# Shaping a minibinder against the RelE toxin

The target is RelE, a bacterial addiction module toxin: MNENRKKLEVVFYCTEVGTEPVRDWLQELSKIDKKTIGEDIKTVQYGWPIGMPLIDSLSHGLWEVRSKLSDGRIARILFFMEQNMMILVHAFFKKTQKTPKMELHLARKRKRQFELN

The starting design is a 72-residue minibinder: LEEEFREALRLYGFTPDEEPRAMNRLRNIIFNYLLERGDDFGGLDFDSAPDEIKREVRRELKRELERRRRER

Co-folded model of the target and the binder:
């Protein structure tokens, strides 16, 4: 009987110079693929916490949204939680089963930078 | 439209360090509105956003500027 209520607001991580890496990455995608990712993000927004296959838990407080795009690629968007915010810090396409160490390193760096304010 | 917002922020005393955060907050409003509507995100920038969203972003800009005025 309980209605889903929005639990999170989405925030794009912003660098010191005003760049928003995930927003810029999204803008390069087709309309159909942007919509797919948006629907998956909205699912997290209303249903958190959620697990596999949509959300994978990573180390250091990081999580991953996994979206299957129109061409079969898997988009992986790394985020962390701060209060009621879902902060999107990094996005890339799946090339291997495991999230590459470089992608995790970048996401952790951005998380730390956000937390220092 | 974006440059108009940046110029307004500067006129109200936002520093180069503060301006990107304010613009980020305004862009987040656009995205969250599009998510609620189920949009295809063609309007991710300020100028291509639907009129309803532009009005909401302008309201938030006014709130940002008023908050800044009180801090001065």
């Amino acid at each position: 009987m309980n209605e889903n209520r929005k639990k999170l607001e989405v925030v794009f991580y912003c660098t010191e110079v005003g760049t928003e890496p995930v927003r810029d990455w999204l803008q390069e995608l087709s309309k159909i693929d942007k919509k797919t990712i948006g629907e998956d993000i909205k699912t997290v927004q209303y249903g958190w916490p959620i697990g596999m296959p949509l959300i994978d838990s990573l180390s250091h407080g990081l999580w991953e949204v996994r979206s299957k795009l129109s061409d079969g690629r898997i988009a992986r968007i790394l985020f962390f939680m701060e209060q009621n915010m879902m902060i999107l810090v990094h996005a890339f396409f799946k090339k291997t089963q495991k999230t590459p160490k470089m992608e995790l390193h970048l996401a952790r760096k951005r998380k730390r930078q956000f937390e220092l304010n | 439209l974006e440059e108009e917002f940046r110029e307004a922020l500067r006129l109200y005393g936002f520093t180069p360090d503060e301006e990107p955060r304010a613009m980020n907050r305004l862009r987040n409003i656009i995205f969250n509105y599009l998510l609620e509507r189920g949009d295809d995100f063609g309007g991710l920038d300020f100028d291509s956003a639907p009129d309803e969203i532009k009005r909401e972003v302008r309201r938030e800009l006014k709130r940002e500027l008023e908050r800044r005025r009180r801090e001065r």

All structures here are computed, so every effect on binding is a prediction, not a measurement.

The binder's second helix lies along a target strand, where binder Asn24, Asn28 and Asn32 hydrogen-bond to the backbone. Binder Phe31 sits among target Val10, Phe12, Leu26 and Ile41, and the loop after the helix rests against the target's helices. Each step mutates the running best, initially this design.

## Step 1: Asn28 to Ile, Phe31 to Val, Gly38 to Asp

Do these mutations improve binding, or are they a liability?

Result: A large predicted liability, with no reliable pose. Ile cannot make Asn28's hydrogen bond to target Phe12, and Val probably underfills Phe31's hydrophobic site.

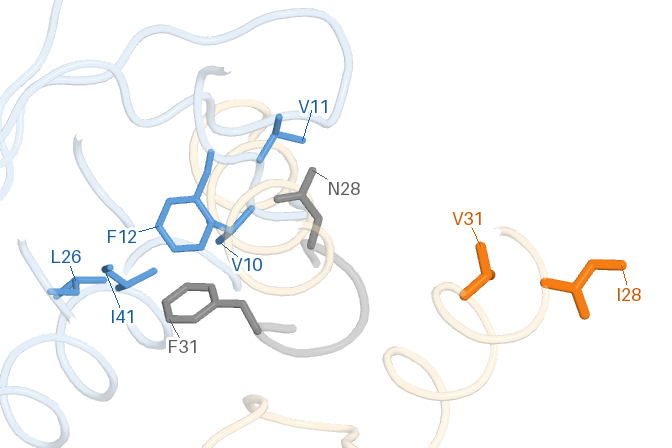
Phe31 to Val and Asn28 to Ile on the earlier pose, with old side chains gray, new ones orange and target residues, including Val10 and Phe12, blue. These views use one predicted model apiece and draw its polar contacts as dashes; a bond that most other predictions lack is treated as absent in the text.

## Step 2: Arg21 to Lys, Arg27 to Met, Asn28 to Lys

Could you check whether these give RelE a stronger partner?

Result: No, a far weaker one is predicted, and its placement is uncertain. Neutral Met cannot keep Arg27's salt bridge to target Glu20, and flexible Lys may replace Asn28 poorly.

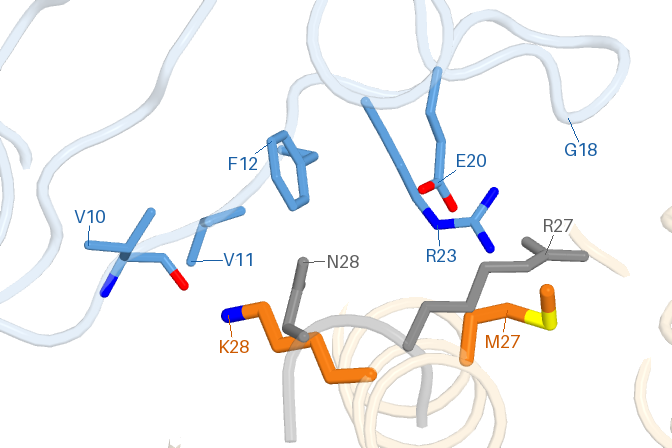
Arg27 to Met and Asn28 to Lys on the earlier pose, near target Phe12 and Glu20.

## Step 3: Pro20 to His, Glu36 to Gln, Phe41 to Trp

Is this variant a gain or a loss?

Result: Seemingly a large loss, with no dependable complex modeled. Pro20 rests on target Val17 and Gly18, and Phe41 on target Lys34, Lys35 and Gly38. Larger rings may crowd either spot.

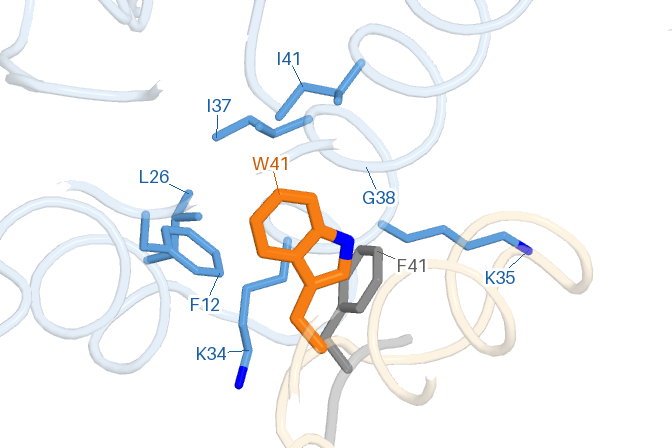
Phe41 to Trp beside target Lys34, Lys35 and Gly38.

## Step 4: Asn32 to Ser, Leu35 to Glu, Phe41 to Tyr

Does this set help binding or hinder it?

Result: It is predicted to hinder badly, leaving the pose unresolved. Ser may fall short of Asn32's partners, target Val10 and Gln45, while Glu brings charge where Leu35 covers Val10.

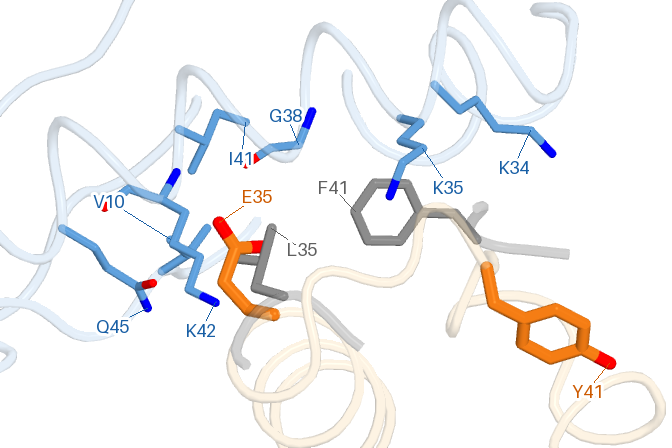
Phe41 to Tyr and Leu35 to Glu on the earlier pose, near target Val10 and Lys34.

## Step 5: Asn28 to Ile, Gly38 to Arg, Asp40 to Met

Would RelE find this a stronger partner?

Result: No, a much weaker one in the model, without a settled position. Asn28's hydrogen-bonding amide goes again, and losing the binder's flexible Gly38 may strain the loop.

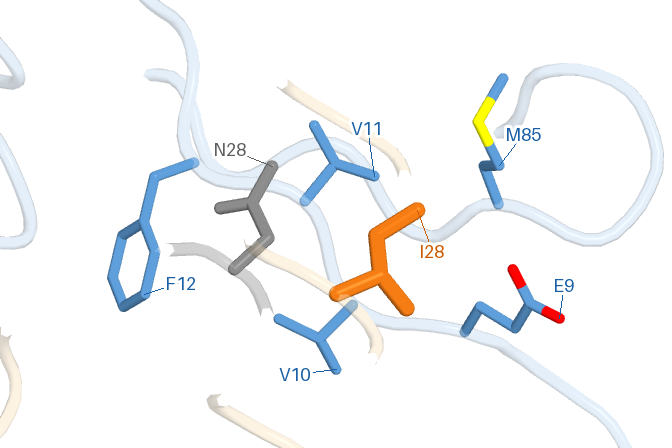
Asn28 to Ile beside target Val11 and Phe12.

## Step 6: Arg21 to Asp, Asp39 to His, Phe41 to Ile

Gain or loss for binding?

Result: A large predicted loss, with no trustworthy pose. Asp may not reach Arg21's partner, target Asn117, and Ile, branched near its backbone, may fit the loop poorly.

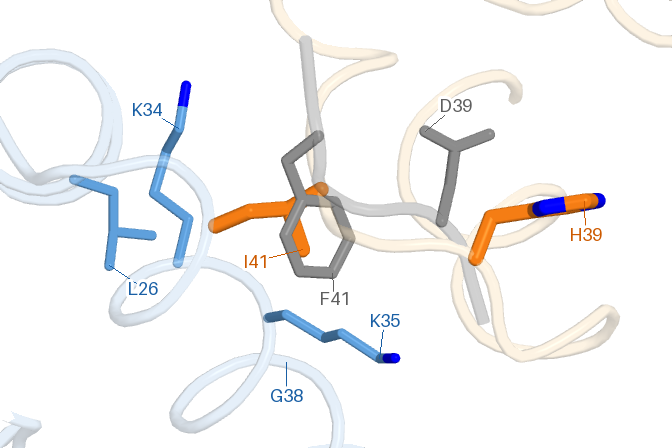
Phe41 to Ile and Asp39 to His near target Lys34 and Lys35.

## Step 7: Arg27 to Asp, Asn28 to Tyr, Phe41 to Lys

Are these an improvement or a liability?

Result: A severe predicted liability, with the docking unclear. Asp faces acidic target Glu20, Tyr replaces a compact strand-binding amide, and Lys approaches target lysines. Each could contribute.

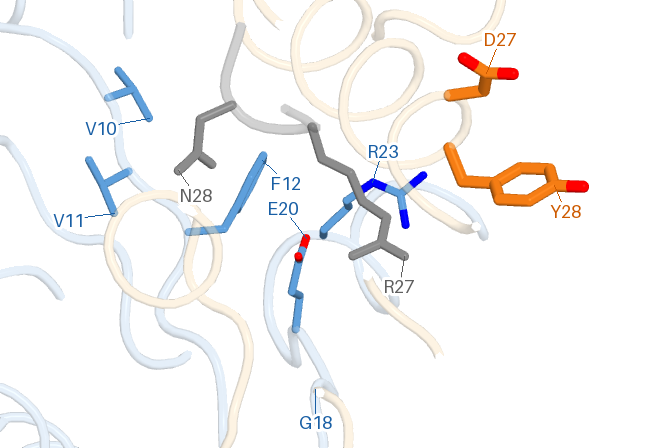
Asn28 to Tyr and Arg27 to Asp on the earlier pose, near target Phe12 and Glu20.

## Step 8: Arg27 to Thr, Asn32 to Val, Asp45 to Gln

Does this variant outdo the running best as a partner?

Result: No, it is predicted to be far weaker and finds no firm placement. Thr lacks the charge for target Glu20, and Val's side chain cannot hydrogen-bond to target Val10 or Gln45.

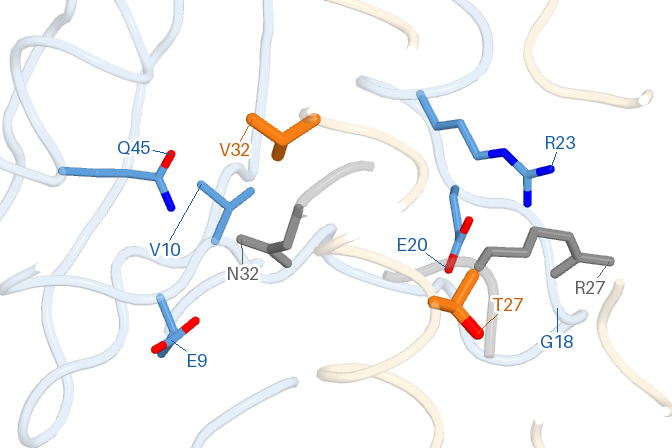
Asn32 to Val and Arg27 to Thr near target Val10, Glu20 and Gln45.

## Step 9: Asn32 to Arg, Asp40 to Glu, Leu44 to Phe

Would you call this a gain or a loss?

Result: Seemingly a heavy loss, with no convincing modeled complex. Arg may overshoot Asn32's place on the target strand, and rigid Phe may crowd Leu44's spot against target Gln27.

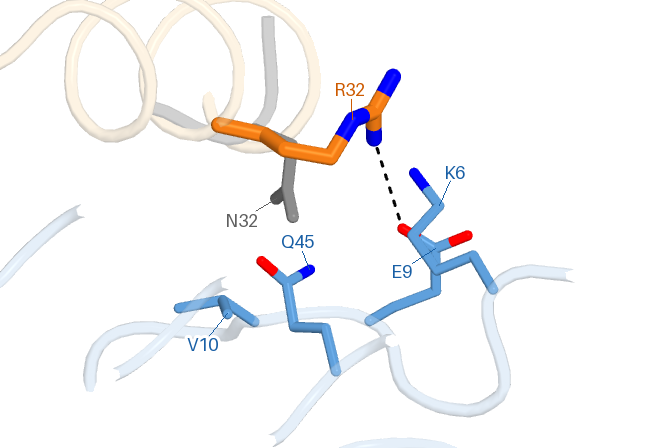
Asn32 to Arg beside target Val10 and Gln45.

## Step 10: Pro20 to Ala, Phe41 to Leu, Leu44 to Met

Do these improve binding, or are they a liability?

Result: They improve predicted binding, and this becomes the running best. Met44 keeps the backbone hydrogen bond to target Arg23 and the contact with Gln27, and adds target Leu26, perhaps because its flexible chain reaches further.

Other contacts shrink. Ala20 only grazes the target, Leu41 retains just target Lys34, and binder Leu35 leaves target Val10. No single mutation can take the credit.

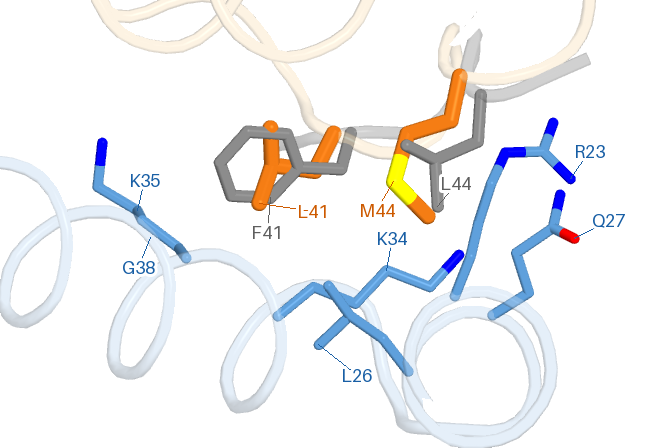
Leu44 to Met and Phe41 to Leu near target Leu26, Gln27 and Lys34.

## Step 11: Asp17 to Glu, Phe31 to Leu, Leu41 to Asn

Could these give RelE a stronger partner?

Result: No, a far weaker one is expected, with no reliable pose. Leu offers less surface than Phe31, and polar Asn probably sits less well along target Lys34's hydrocarbon stem.

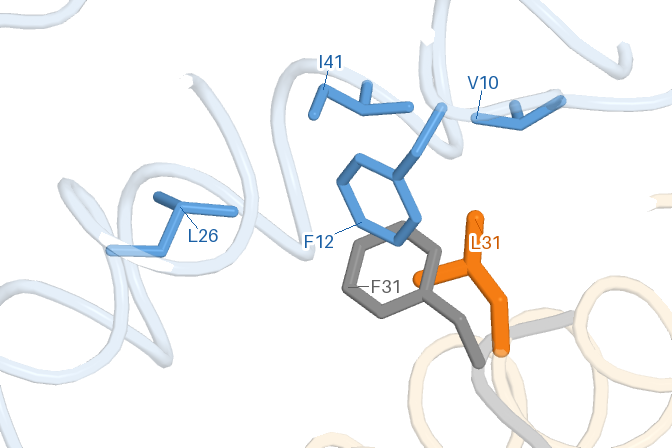
Phe31 to Leu among target Val10, Phe12, Leu26 and Ile41.

## Step 12: Asp17 to Ser, Arg27 to Asp, Phe31 to Ile

Is this a gain or a loss for binding?

Result: Seemingly a loss, though the model still places the binder. Asp27 turns the salt bridge with target Glu20 into a meeting of like charges. Of Phe31's partners, Ile keeps only target Phe12. Binder Leu35 and Leu41 gain some packing, apparently too little to compensate.

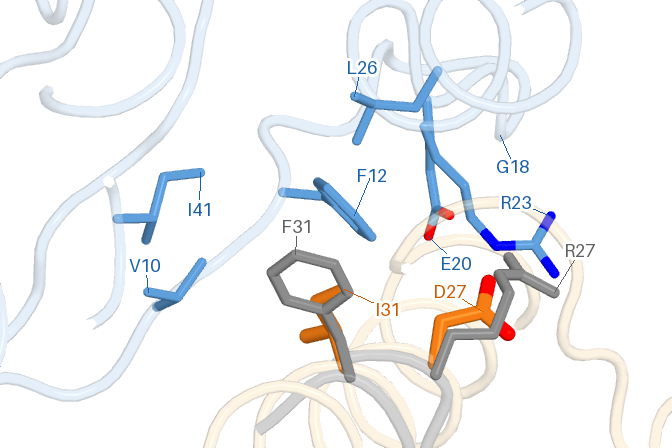
Arg27 to Asp and Phe31 to Ile near target Phe12 and Glu20.

## Step 13: Arg21 to Thr, Asn24 to Ala, Asn28 to Leu

Does this combination help or harm?

Result: The model predicts serious harm and cannot settle on a pose. Arg21 has no steady contact to lose by now, so the likelier cause is removing the amides that bond to target Phe12 and Glu20.

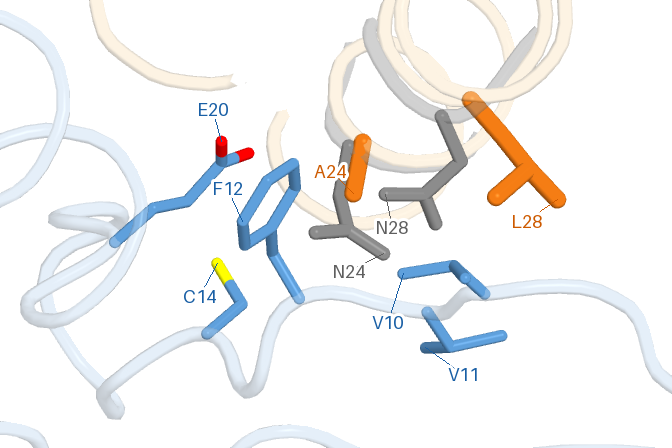
Asn24 to Ala and Asn28 to Leu on the earlier pose, near target Phe12 and Glu20.

## Step 14: Arg21 to Tyr, Asn28 to Asp, Asn32 to Lys

Is this a stronger partner than the running best?

Result: No, it is predicted to be much weaker, its position unresolved. Asp matches Asn in size but cannot donate a side-chain hydrogen bond, and Lys may be too long for the target strand.

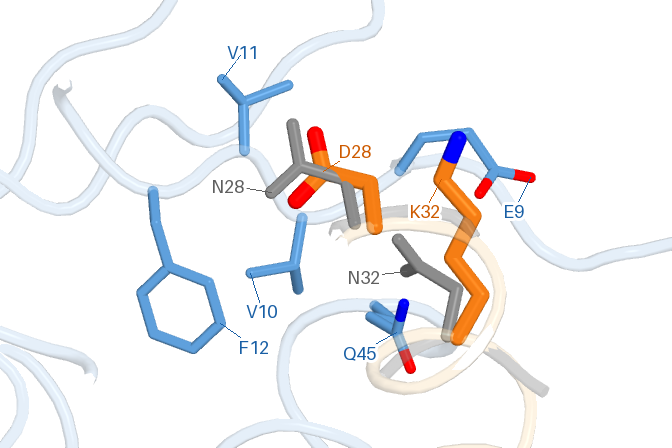
Asn32 to Lys and Asn28 to Asp on the earlier pose, near target Val10 and Phe12.

## Step 15: Ala20 to Leu, Arg27 to Ala, Asp40 to Ser

Does binding gain or lose?

Result: A large loss is predicted, with no dependable placement. Ala and Ser cannot keep the salt bridges to target Glu20 and Lys31, respectively, which may explain it.

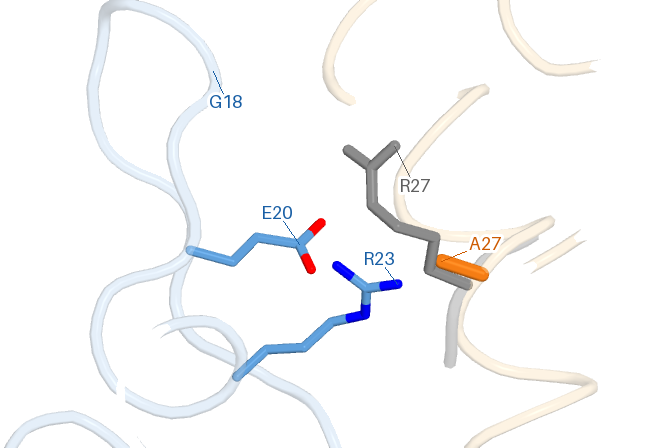
Arg27 to Ala on the earlier pose, beside target Glu20 and Arg23.

## Step 16: Met44 to Arg, Lys62 to Arg, Glu71 to Arg

Are these an asset or a liability?

Result: A large predicted liability. Arg44 forms a salt bridge with target Asp24 but gives up target Leu26 and the backbone bond to Arg23. Binder Phe31 also loses target Leu26 and Ile41, while the other mutated positions make no steady contact. New polar contacts seem a poor trade for hydrophobic packing.

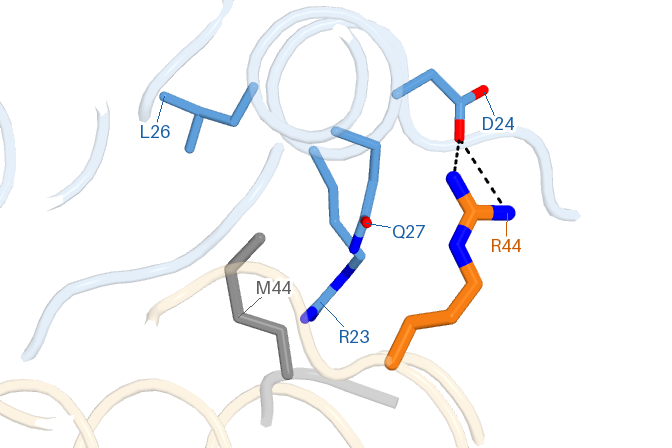
Met44 to Arg near target Arg23, Asp24 and Leu26.

## Step 17: Asp17 to Glu, Glu36 to Gln, Glu64 to Ile

Would these give RelE a stronger partner?

Result: Yes, a stronger one is predicted, and it becomes the running best. Gln36 keeps the backbone bond to target Lys42, Glu17 still only brushes target Glu16, and Ile64 has no steady contact. Binder Leu35 regains target Val10, but Phe31 loses target Ile41 and Asp40 its salt bridge. The contacts do not explain the gain.

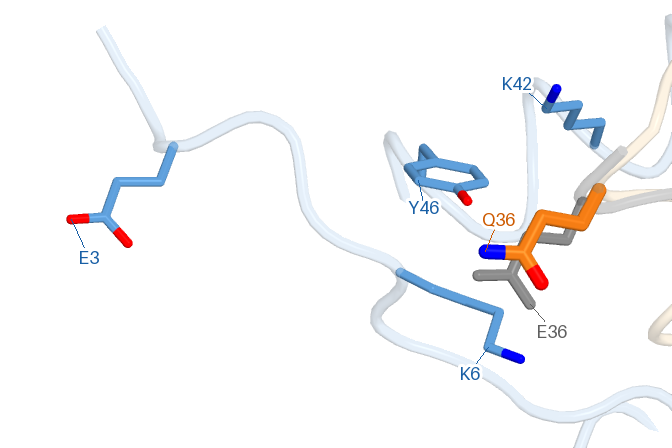
Glu36 to Gln near target Lys42 and Tyr46.

## Step 18: Gln36 to Asp, Asp51 to Glu, Val57 to Ile

Is this variant a gain or a loss, in your view?

Result: Seemingly a large predicted loss. Asp36 adds a hydrogen bond to target Tyr46, yet binder Met44 loses target Phe12 and binder Asp45 loses its bond to target Gln27. The other mutations lie away from the interface, and what disturbs the loop is unclear.

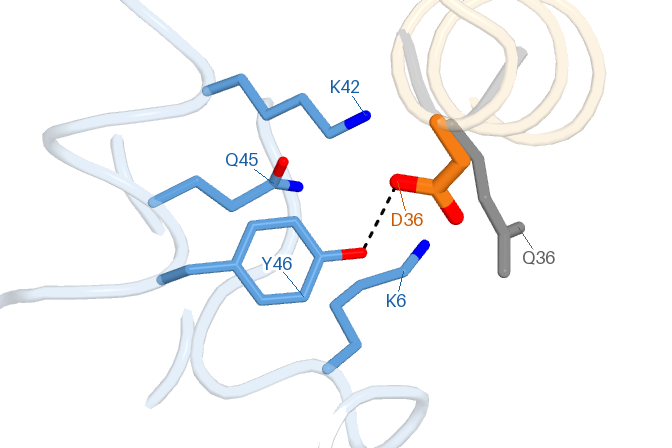
Gln36 to Asp near target Lys42 and Tyr46.

## Step 19: Asn24 to Gln, Asn32 to Asp, Leu35 to Arg

Do these improve binding, or are they a liability?

Result: A major predicted liability, with no reliable pose. Gln lengthens one strand-binding side chain, Asp removes another's donor, and Arg puts charge against target Val10 and Ile41.

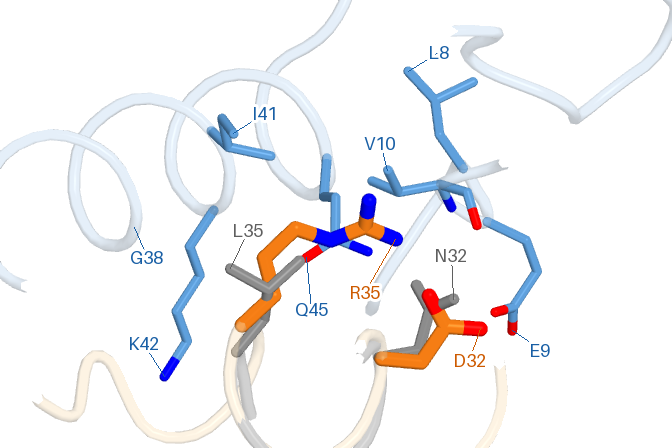
Leu35 to Arg and Asn32 to Asp on the earlier pose, near target Val10 and Ile41.

## What RelE wants from a binder

The best design comes from step 17, with a confidently modeled interface and far better predicted binding than the start. It carries Glu17, Ala20, Gln36, Leu41, Met44 and Ile64: LEEEFREALRLYGFTPEEEARAMNRLRNIIFNYLLQRGDDLGGMDFDSAPDEIKREVRRELKRILERRRRER

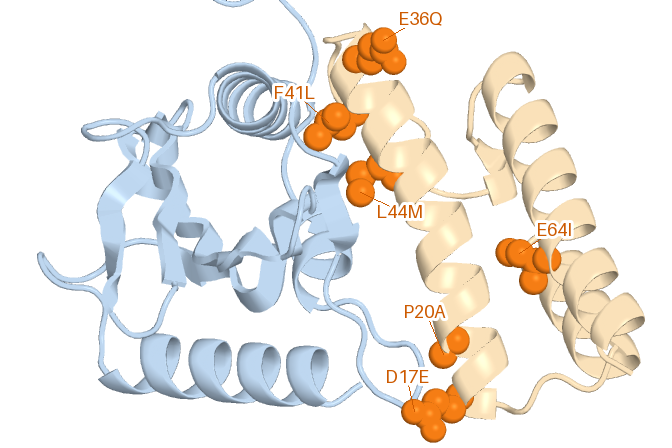
The final complex, with the target pale blue, the binder pale orange and changed side chains as orange spheres.

Because mutations come in groups, individual preferences remain inferences. The predictions favor asparagines at binder positions 24, 28 and 32, whose short amides bond to the target backbone at Phe12 and Val10. They favor Arg27 opposite target Glu20, a large aromatic Phe31 over target Val10, Phe12 and Leu26, and a nonpolar Leu35 beside it.

In the binder's loop, they favor keeping Gly38 and Asp40, with Leu41 along target Lys34 and flexible Met44 reaching target Phe12 and Leu26. They argue against replacing the asparagines, shrinking Phe31, removing Arg27's charge or putting charge at positions 35, 41 and 44. An added salt bridge or hydrogen bond does not appear to make up for lost packing.